Designing a minibinder for thioredoxin

The target is thioredoxin from Pseudomonadota.

Target sequence: MISQLTSGNFDMAVRNAPGVHVIRFWAEWCHPCRVMQPMFEQAADELNRLVHFAEVNIDESPALANEFGVMSIPTMVVVRDGKPVARTVGALPKSAITQLAMSHLG

Starting binder sequence: LKEKLDRLNELLEEIFPGQEPVRPMRQYEKVVKEAERNGDGSASREKVEKVKRLVGEAASEEAREYVEEFNRVLGKLVQ

Folding the sequences together gives this model.
Amino acid sequence: MISQLTSGNFDMAVRNAPGVHVIRFWAEWCHPCRVMQPMFEQAADELNRLVHFAEVNIDESPALANEFGVMSIPTMVVVRDGKPVARTVGALPKSAITQLAMSHLG
Amino acid sequence: LKEKLDRLNELLEEIFPGQEPVRPMRQYEKVVKEAERNGDGSASREKVEKVKRLVGEAASEEAREYVEEFNRVLGKLVQ
């Protein structure tokens, strides 16, 4: 449902994959990330056939966080057909997550 | 110690609502773990001052009063 991304699988799962990918950068110490987690899961369930949802733990994959310039978490990056097309910083409710994802379909 | 940490966490939520800057919060976690390890609840002055600097750099001007109170409470961890 939600792919767990690392430097080892990121190219295959996202960079070289077609479609819309919503990627959340998070860490275990991050309280608003924990608050957001169920909303992200619900959005992934609602859009599972339309949008690929994924996560990066920035403590496990710091190079990925650096590549996307992530300086605050949670941060979501939208990648469409291998190209970053949007980002947002801060926890969002489910409806905002789904609206963000859907705005890049098509 | 628990009362101080609860207060610090409340202040951080006011300083950084809905998001946490990576660098200051990683350093804050190190201070908390040190205080939890020490029997007297203390942390080194060097680590506390680093957190104060990083939080001050990351916080908006609008959070100034919360940052000042955060720094005051955090300073109580220094032995």
């Amino acid at each position: 449902m939600i792919s767990q991304l690392t430097s080892g699988n990121f190219d295959m799962a996202v960079r070289n994959a077609p479609g819309v990918h919503v990627i959340r950068f998070w860490a275990e110490w991050c309280h608003p990330c924990r608050v957001m987690q169920p909303m992200f899961e619900q959005a992934a369930d609602e859009l599972n056939r339309l949008v690929h949802f994924a996560e990066v733990n920035i403590d496990e994959s710091p190079a990925l966080a650096n590549e996307f310039g992530v300086m605050s978490i949670p941060t979501m990056v939208v990648v469409r057909d291998g190209k970053p097309v949007a980002r947002t910083v801060g926890a969002l409710p489910k409806s905002a997550i789904t609206q963000l994802a859907m705005s890049h379909l098509g | 110690l628990k009362e101080k940490l609860d207060r610090l966490n409340e202040l951080l939520e006011e300083i950084f609502p809905g998001q946490e800057p990576v660098r200051p919060m990683r350093q804050y976690e190190k201070v908390v773990k040190e205080a939890e390890r020490n029997g007297d609840g203390s942390a080194s002055r060097e680590k506390v001052e680093k957190v104060k600097r990083l939080v001050g750099e990351a916080a908006s001007e609008e959070a100034r009063e919360y940052v000042e109170e955060f720094n005051r409470v955090l300073g109580k961890l220094v032995q």

All structures and binding effects described here are computed, not measured.

With Gly18Ile + Glu29Ile in place, the binder is predicted to fall far behind its parent, the starting design. In the parent, loop residue Gly18 makes a backbone hydrogen bond with target Ala91, and Glu29, in the second helix, rests against target Trp29. The variant cannot be placed reliably on the target. A branched side chain may restrict a loop that needs glycine's freedom, though either change could be responsible.

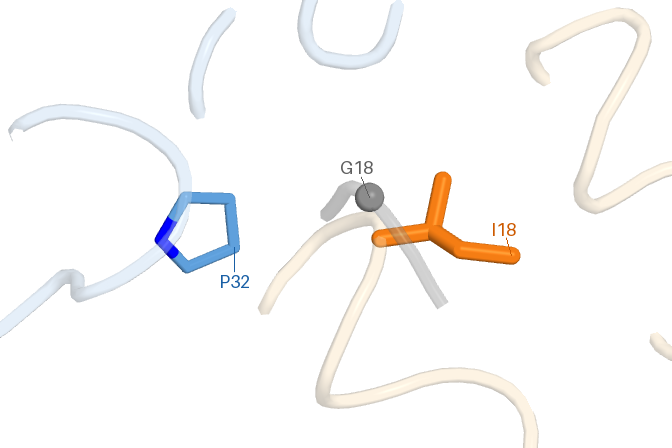
Gly18Ile near target Pro32, with the old side chain in gray, the new one in orange and target residues in blue. The close-ups each come from a single predicted structure, whose polar contacts are dashed; the description keeps to bonds found in a majority of the models.

If Glu20Ser is introduced, the target is predicted to find the binder a tighter partner. This loop position keeps its contact with target Cys30 and its backbone hydrogen bond with target Ile73. Serine gives up target Pro32 but gains a hydrogen bond involving the backbone with target Ser72, which plausibly steadies the loop. This variant becomes the parent.

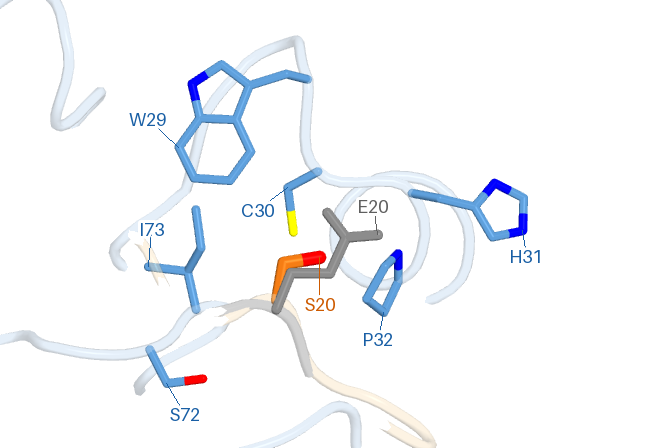
Glu20Ser with target Trp29, Cys30, Pro32, Ser72 and Ile73.

For Glu13Gln + Glu29Gln, predicted binding improves. In the binder's first helix, Glu13 only grazes target His31 and Pro32, whereas Gln13 settles against His31. Binder residue 29 stays against target Trp29. Both changes remove a negative charge while preserving size, which may make it cheaper to shield these side chains from water. Their shares cannot be separated, and both are carried forward.

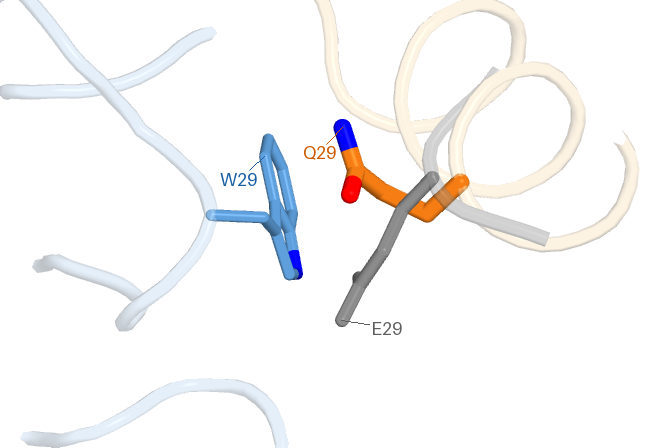
Glu29Gln beside target Trp29.

Val22Trp + Gln29Glu is expected to weaken binding severely. Val22, in the binder's second helix, sits against target Ile58, Met71 and Ser72 and makes a backbone hydrogen bond with Met71. The variant has no dependable bound structure. Earlier designs docked with glutamate at binder position 29, so the likelier cause is that tryptophan is too large for valine's site.

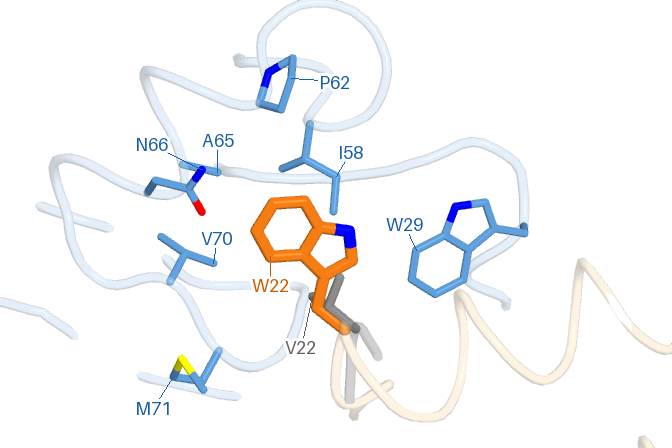
Val22Trp among target Trp29, Ile58, Val70 and Met71.

With Gln19Tyr + Ser20Tyr, the binder is predicted to outbind the parent. Both loop positions lose their hydrogen bonds with target Ser72, and Tyr19 only brushes the surface. Tyr20, however, adds target His31 and Pro32 to serine's contacts with Trp29 and Cys30, and keeps the backbone bond with target Ile73. Broader coverage by the ring may outweigh the lost bonds, although neither change is tested alone. The pair enters the parent.

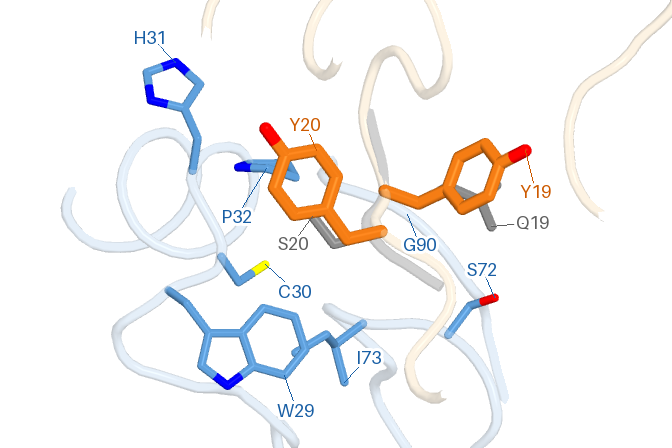
Gln19Tyr + Ser20Tyr with target Trp29, Cys30, His31, Pro32 and Ser72.

If Val22Ile + Gln29Lys is built in, the target should find a looser partner, according to the prediction. Ile22 keeps valine's contacts and also reaches target Val70, while Lys29 meets target Trp29 as glutamine does. No lost contact explains the result. The extra methylene group may crowd a snug site, or the new charge may be unfavorable.

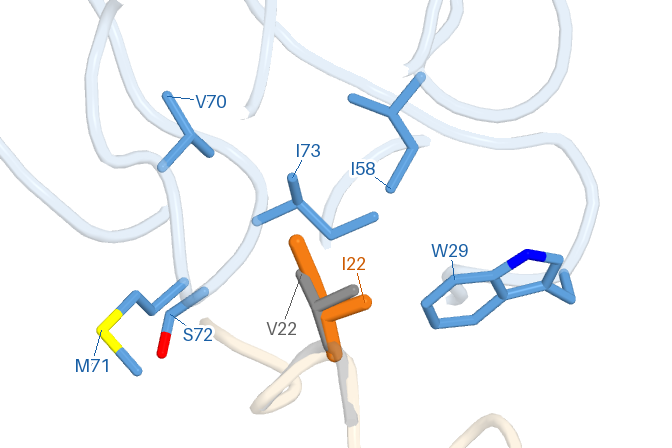
Val22Ile with target Ile58, Val70, Met71, Ser72 and Ile73.

For Tyr19Leu + Pro21Ala, predicted binding deteriorates sharply. Leu19 lies more closely against target Ser72, Ile73, Val89 and Gly90 than tyrosine does, and binder residue 21 only skims target Met71 and Ser72 before and after. Closer contact is thus no guarantee of a better design. Proline restricts the backbone, so removing it may loosen the loop, but leucine may also contribute.

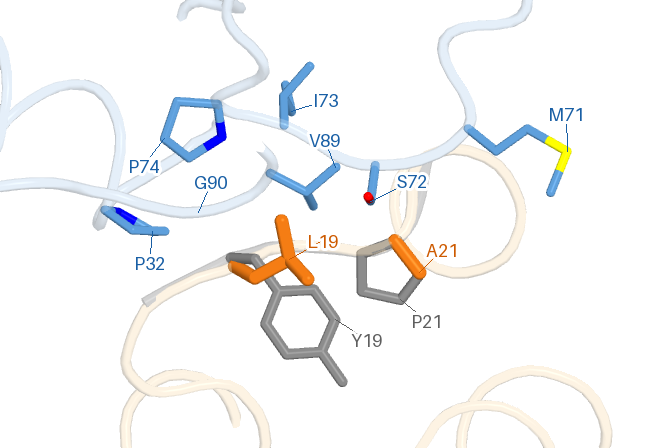
Tyr19Leu + Pro21Ala with target Met71, Ser72, Ile73, Val89 and Gly90.

Tyr20Ile + Val22Ile is expected to weaken binding. Ile20 keeps the backbone bond with target Ile73 but does not reach target His31, and Ile22 again adds target Val70. Elsewhere, binder Gln13 loses His31 and binder Arg26 loses its hydrogen bond to the backbone of target Ile58, suggesting a small shift in how the binder sits. Both variants with Ile22 do worse, which casts suspicion on it without isolating it. The parent stands.

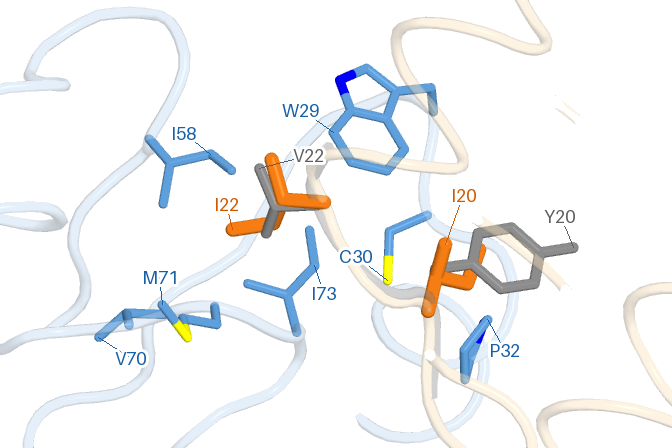
Tyr20Ile + Val22Ile with target Trp29, Cys30, Pro32, Ile58 and Val70.

With Tyr19Phe + Arg26Lys, the binder is predicted to roughly match the parent. Phe19 makes closer contact with target Ser72 and Val89. In the second helix, Lys26 preserves arginine's contact with target Trp29 and its salt bridge with target Asp59, but loses the bond to the backbone of target Ile58. These conservative changes may each matter little, or they may cancel. Neither is kept.

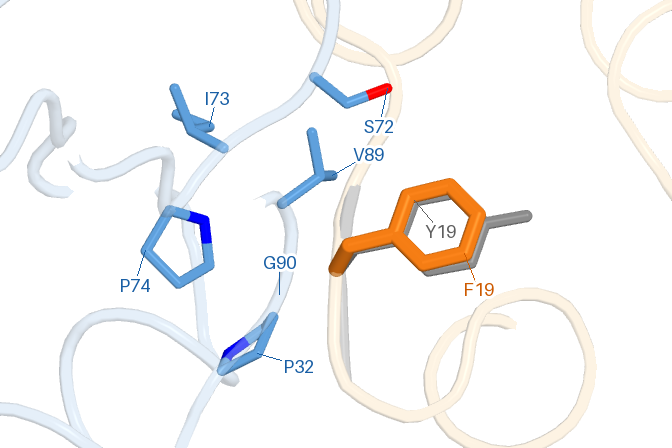
Tyr19Phe with target Ser72, Ile73, Val89 and Gly90.

If Tyr19Ser + Arg26Trp is introduced, the target is predicted to gain a tighter partner. Ser19, like tyrosine, is only lightly engaged. Trp26 gives up the salt bridge and the backbone bond, but lies against target Trp29, Ile58 and Pro62 and hydrogen-bonds to target Asp59. An indole ring can cover nonpolar surface while its NH serves a carboxylate, which plausibly explains the gain, though serine may share the credit. Binder Tyr20 loses target His31 along the way. This variant is the new parent.

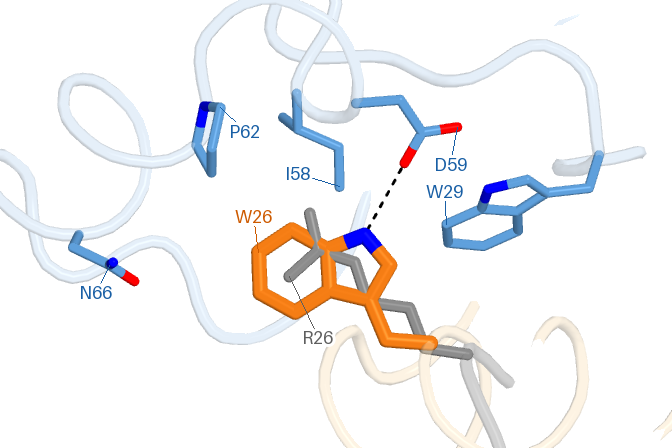
Arg26Trp with target Trp29, Ile58, Asp59 and Pro62.

For Pro21Gly + Met25His, predicted binding deteriorates greatly. Gly21 stays at the fringe of target Met71 and Ser72, and His25, in the second helix, takes over methionine's contact with target Trp29, so the contacts offer no explanation. Replacing the most constrained residue with the most flexible could raise the cost of ordering the loop, although histidine's part is unknown.

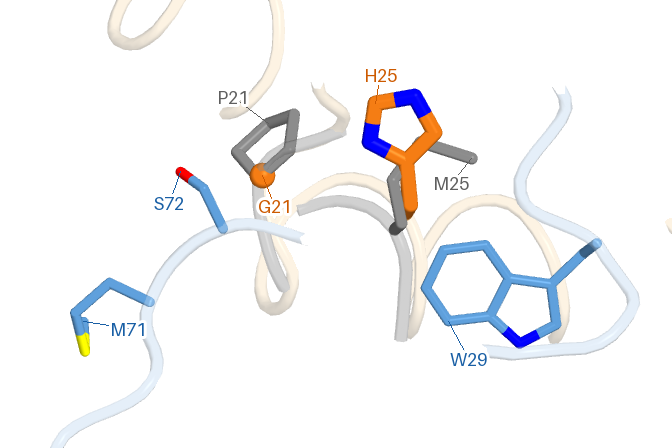
Pro21Gly + Met25His with target Trp29, Met71 and Ser72.

Tyr20Gln is expected to weaken binding. Glutamine touches the same target residues, Trp29, Cys30 and Pro32, and retains the backbone bond with target Ile73. Since the change comes alone, the loss belongs to this position. A flexible amide may fit this patch less well than a flat ring, but the contacts themselves do not show why.

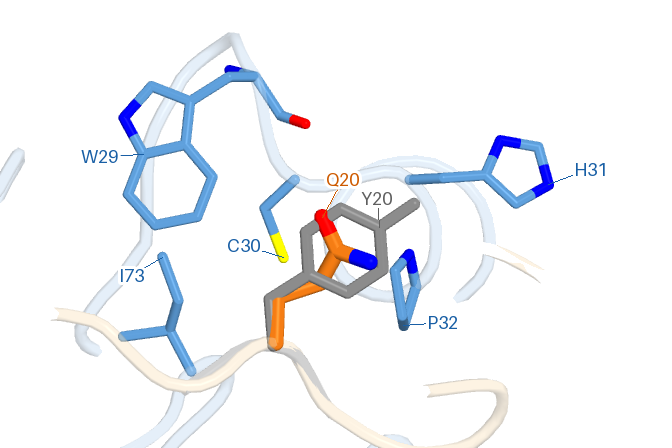
Tyr20Gln with target Trp29, Cys30, Pro32 and Ile73.

With Tyr20Lys + Trp26Arg, the binder is predicted to underperform the parent by a wide margin, and its placement on the target becomes uncertain. The changes remove both aromatic rings that meet target Trp29. Arg26 is compatible with docking in earlier designs, so suspicion falls more on Lys20, whose positive charge may be unwelcome near target Cys30 and Pro32, or on the combination.

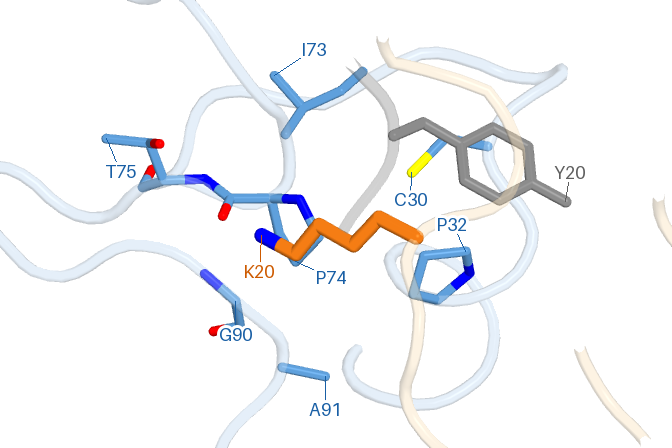
Tyr20Lys, with the variant laid onto the parent's pose, near target Cys30, Pro32, Ile73 and Pro74.

If Pro21Ala is made alone, the target is predicted to find a looser partner. Both residues make only glancing contact with target Met71 and Ser72. This isolates a cost for losing the proline, and agrees with the paired variants that remove it. Its likely role is to shape the backbone between binder residues 20 and 22, which both hydrogen-bond to the target's main chain.

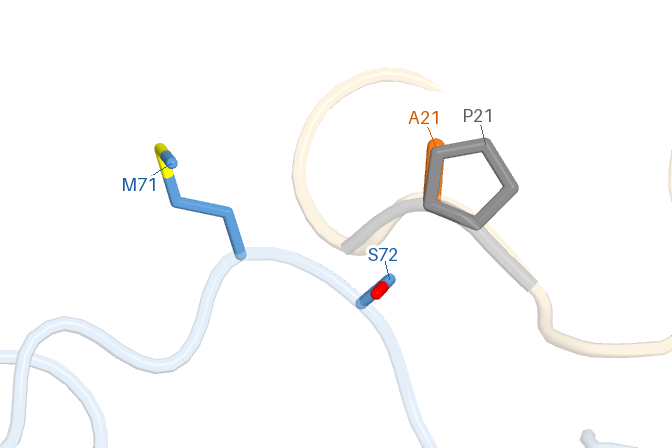
Pro21Ala beside target Met71 and Ser72.

For Pro17Leu + Met25Asn, predicted binding is about unchanged. Loop residue 17 remains at the edge of target Pro32, and Asn25 keeps the contact with target Trp29, although binder Val22 loses touch with target Ile73. Unless the effects offset each other, neither this proline nor the methionine seems essential. The parent is retained.

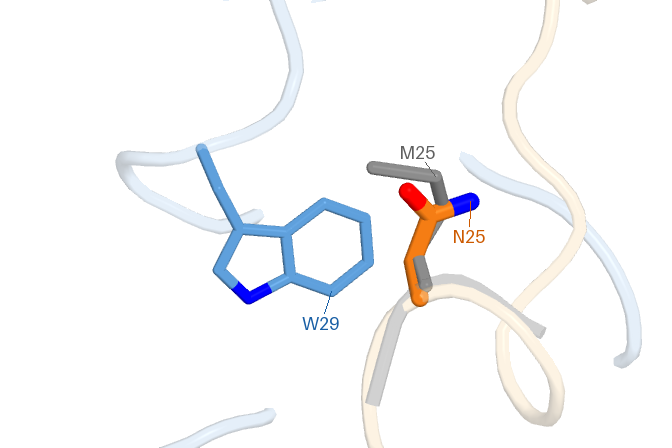
Met25Asn beside target Trp29.

Tyr20Glu is expected to leave binding about as it is. Glutamate, the starting residue here, loses target Trp29 but keeps target Cys30 and Pro32 and the backbone bond with target Ile73. An aromatic ring is therefore not required in this parent. The contacts do not explain why glutamate fares better than glutamine, or why it matches tyrosine after being bettered by serine earlier. The preference may depend on the surrounding residues, which have since changed. Tyrosine stays.

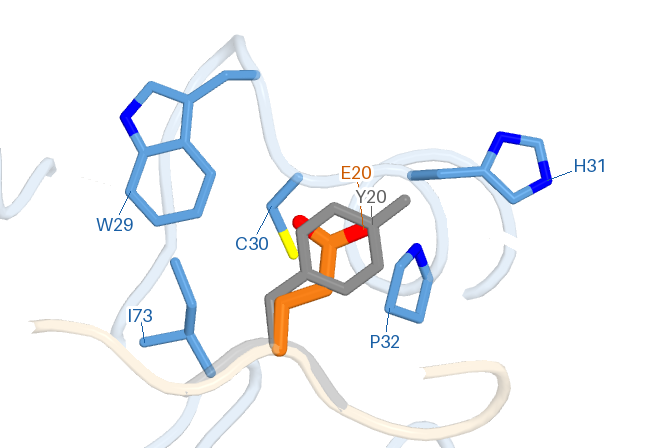
Tyr20Glu with target Trp29, Cys30, Pro32 and Ile73.

With Gln13Met + Gln29Tyr, the binder is predicted to bind less well than the parent. Met13 still meets target His31, and Tyr29 still meets target Trp29. The more hydrophobic side chains find no new partners, and the contacts do not reveal which change is costly. The glutamines are kept.

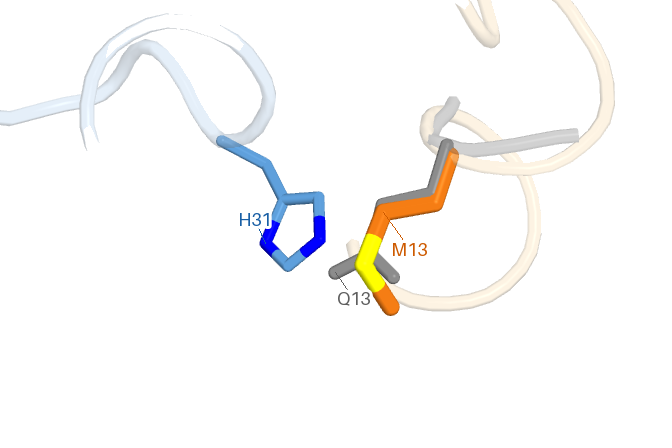
Gln13Met beside target His31.

The best design overall is the one produced by Tyr19Ser + Arg26Trp. It differs from the start by Glu13Gln + Gln19Ser + Glu20Tyr + Arg26Trp + Glu29Gln, and is predicted to bind far better, with a confidently modelled interface.

Final binder sequence: LKEKLDRLNELLQEIFPGSYPVRPMWQYQKVVKEAERNGDGSASREKVEKVKRLVGEAASEEAREYVEEFNRVLGKLVQ

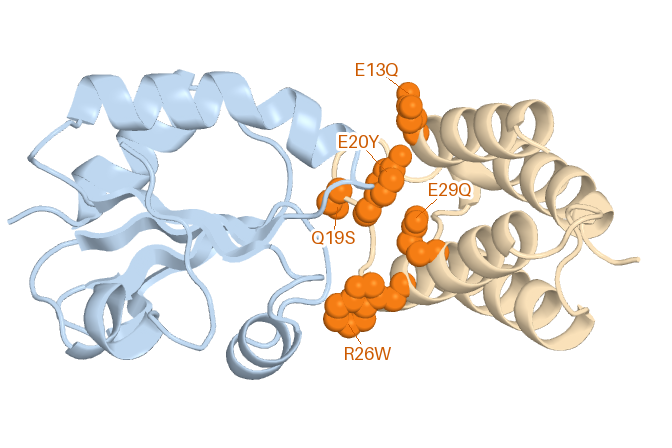
The final complex, with the target in pale blue, the binder in pale orange and the side chains that differ from the start as orange spheres.

For this target, the predictions favor a binder that combines backbone pairing with side chains gathered around target Trp29. Binder Gly18, Tyr20 and Val22 make backbone hydrogen bonds with target Ala91, Ile73 and Met71, respectively, and Pro21 appears to hold that stretch in shape. Position 22 seems to need a small branched side chain such as valine. Position 20 does well with tyrosine against target Cys30 and Pro32, but also accepts glutamate. At position 26, the favored design has tryptophan, which covers target Trp29, Ile58 and Pro62 while bonding to Asp59. Neutral, polar glutamines are favored as a pair at binder positions 13 and 29. Position 19 accepts serine and needs little contact, while position 25 meets target Trp29 with either methionine or asparagine.

The clearest things to avoid are removing Pro21 and placing glutamine at position 20, since each weakens predicted binding alone. With less certainty, because these changes come only in pairs, the predictions also disfavor a bulky replacement for Gly18, a larger residue at position 22, and lysine at position 20.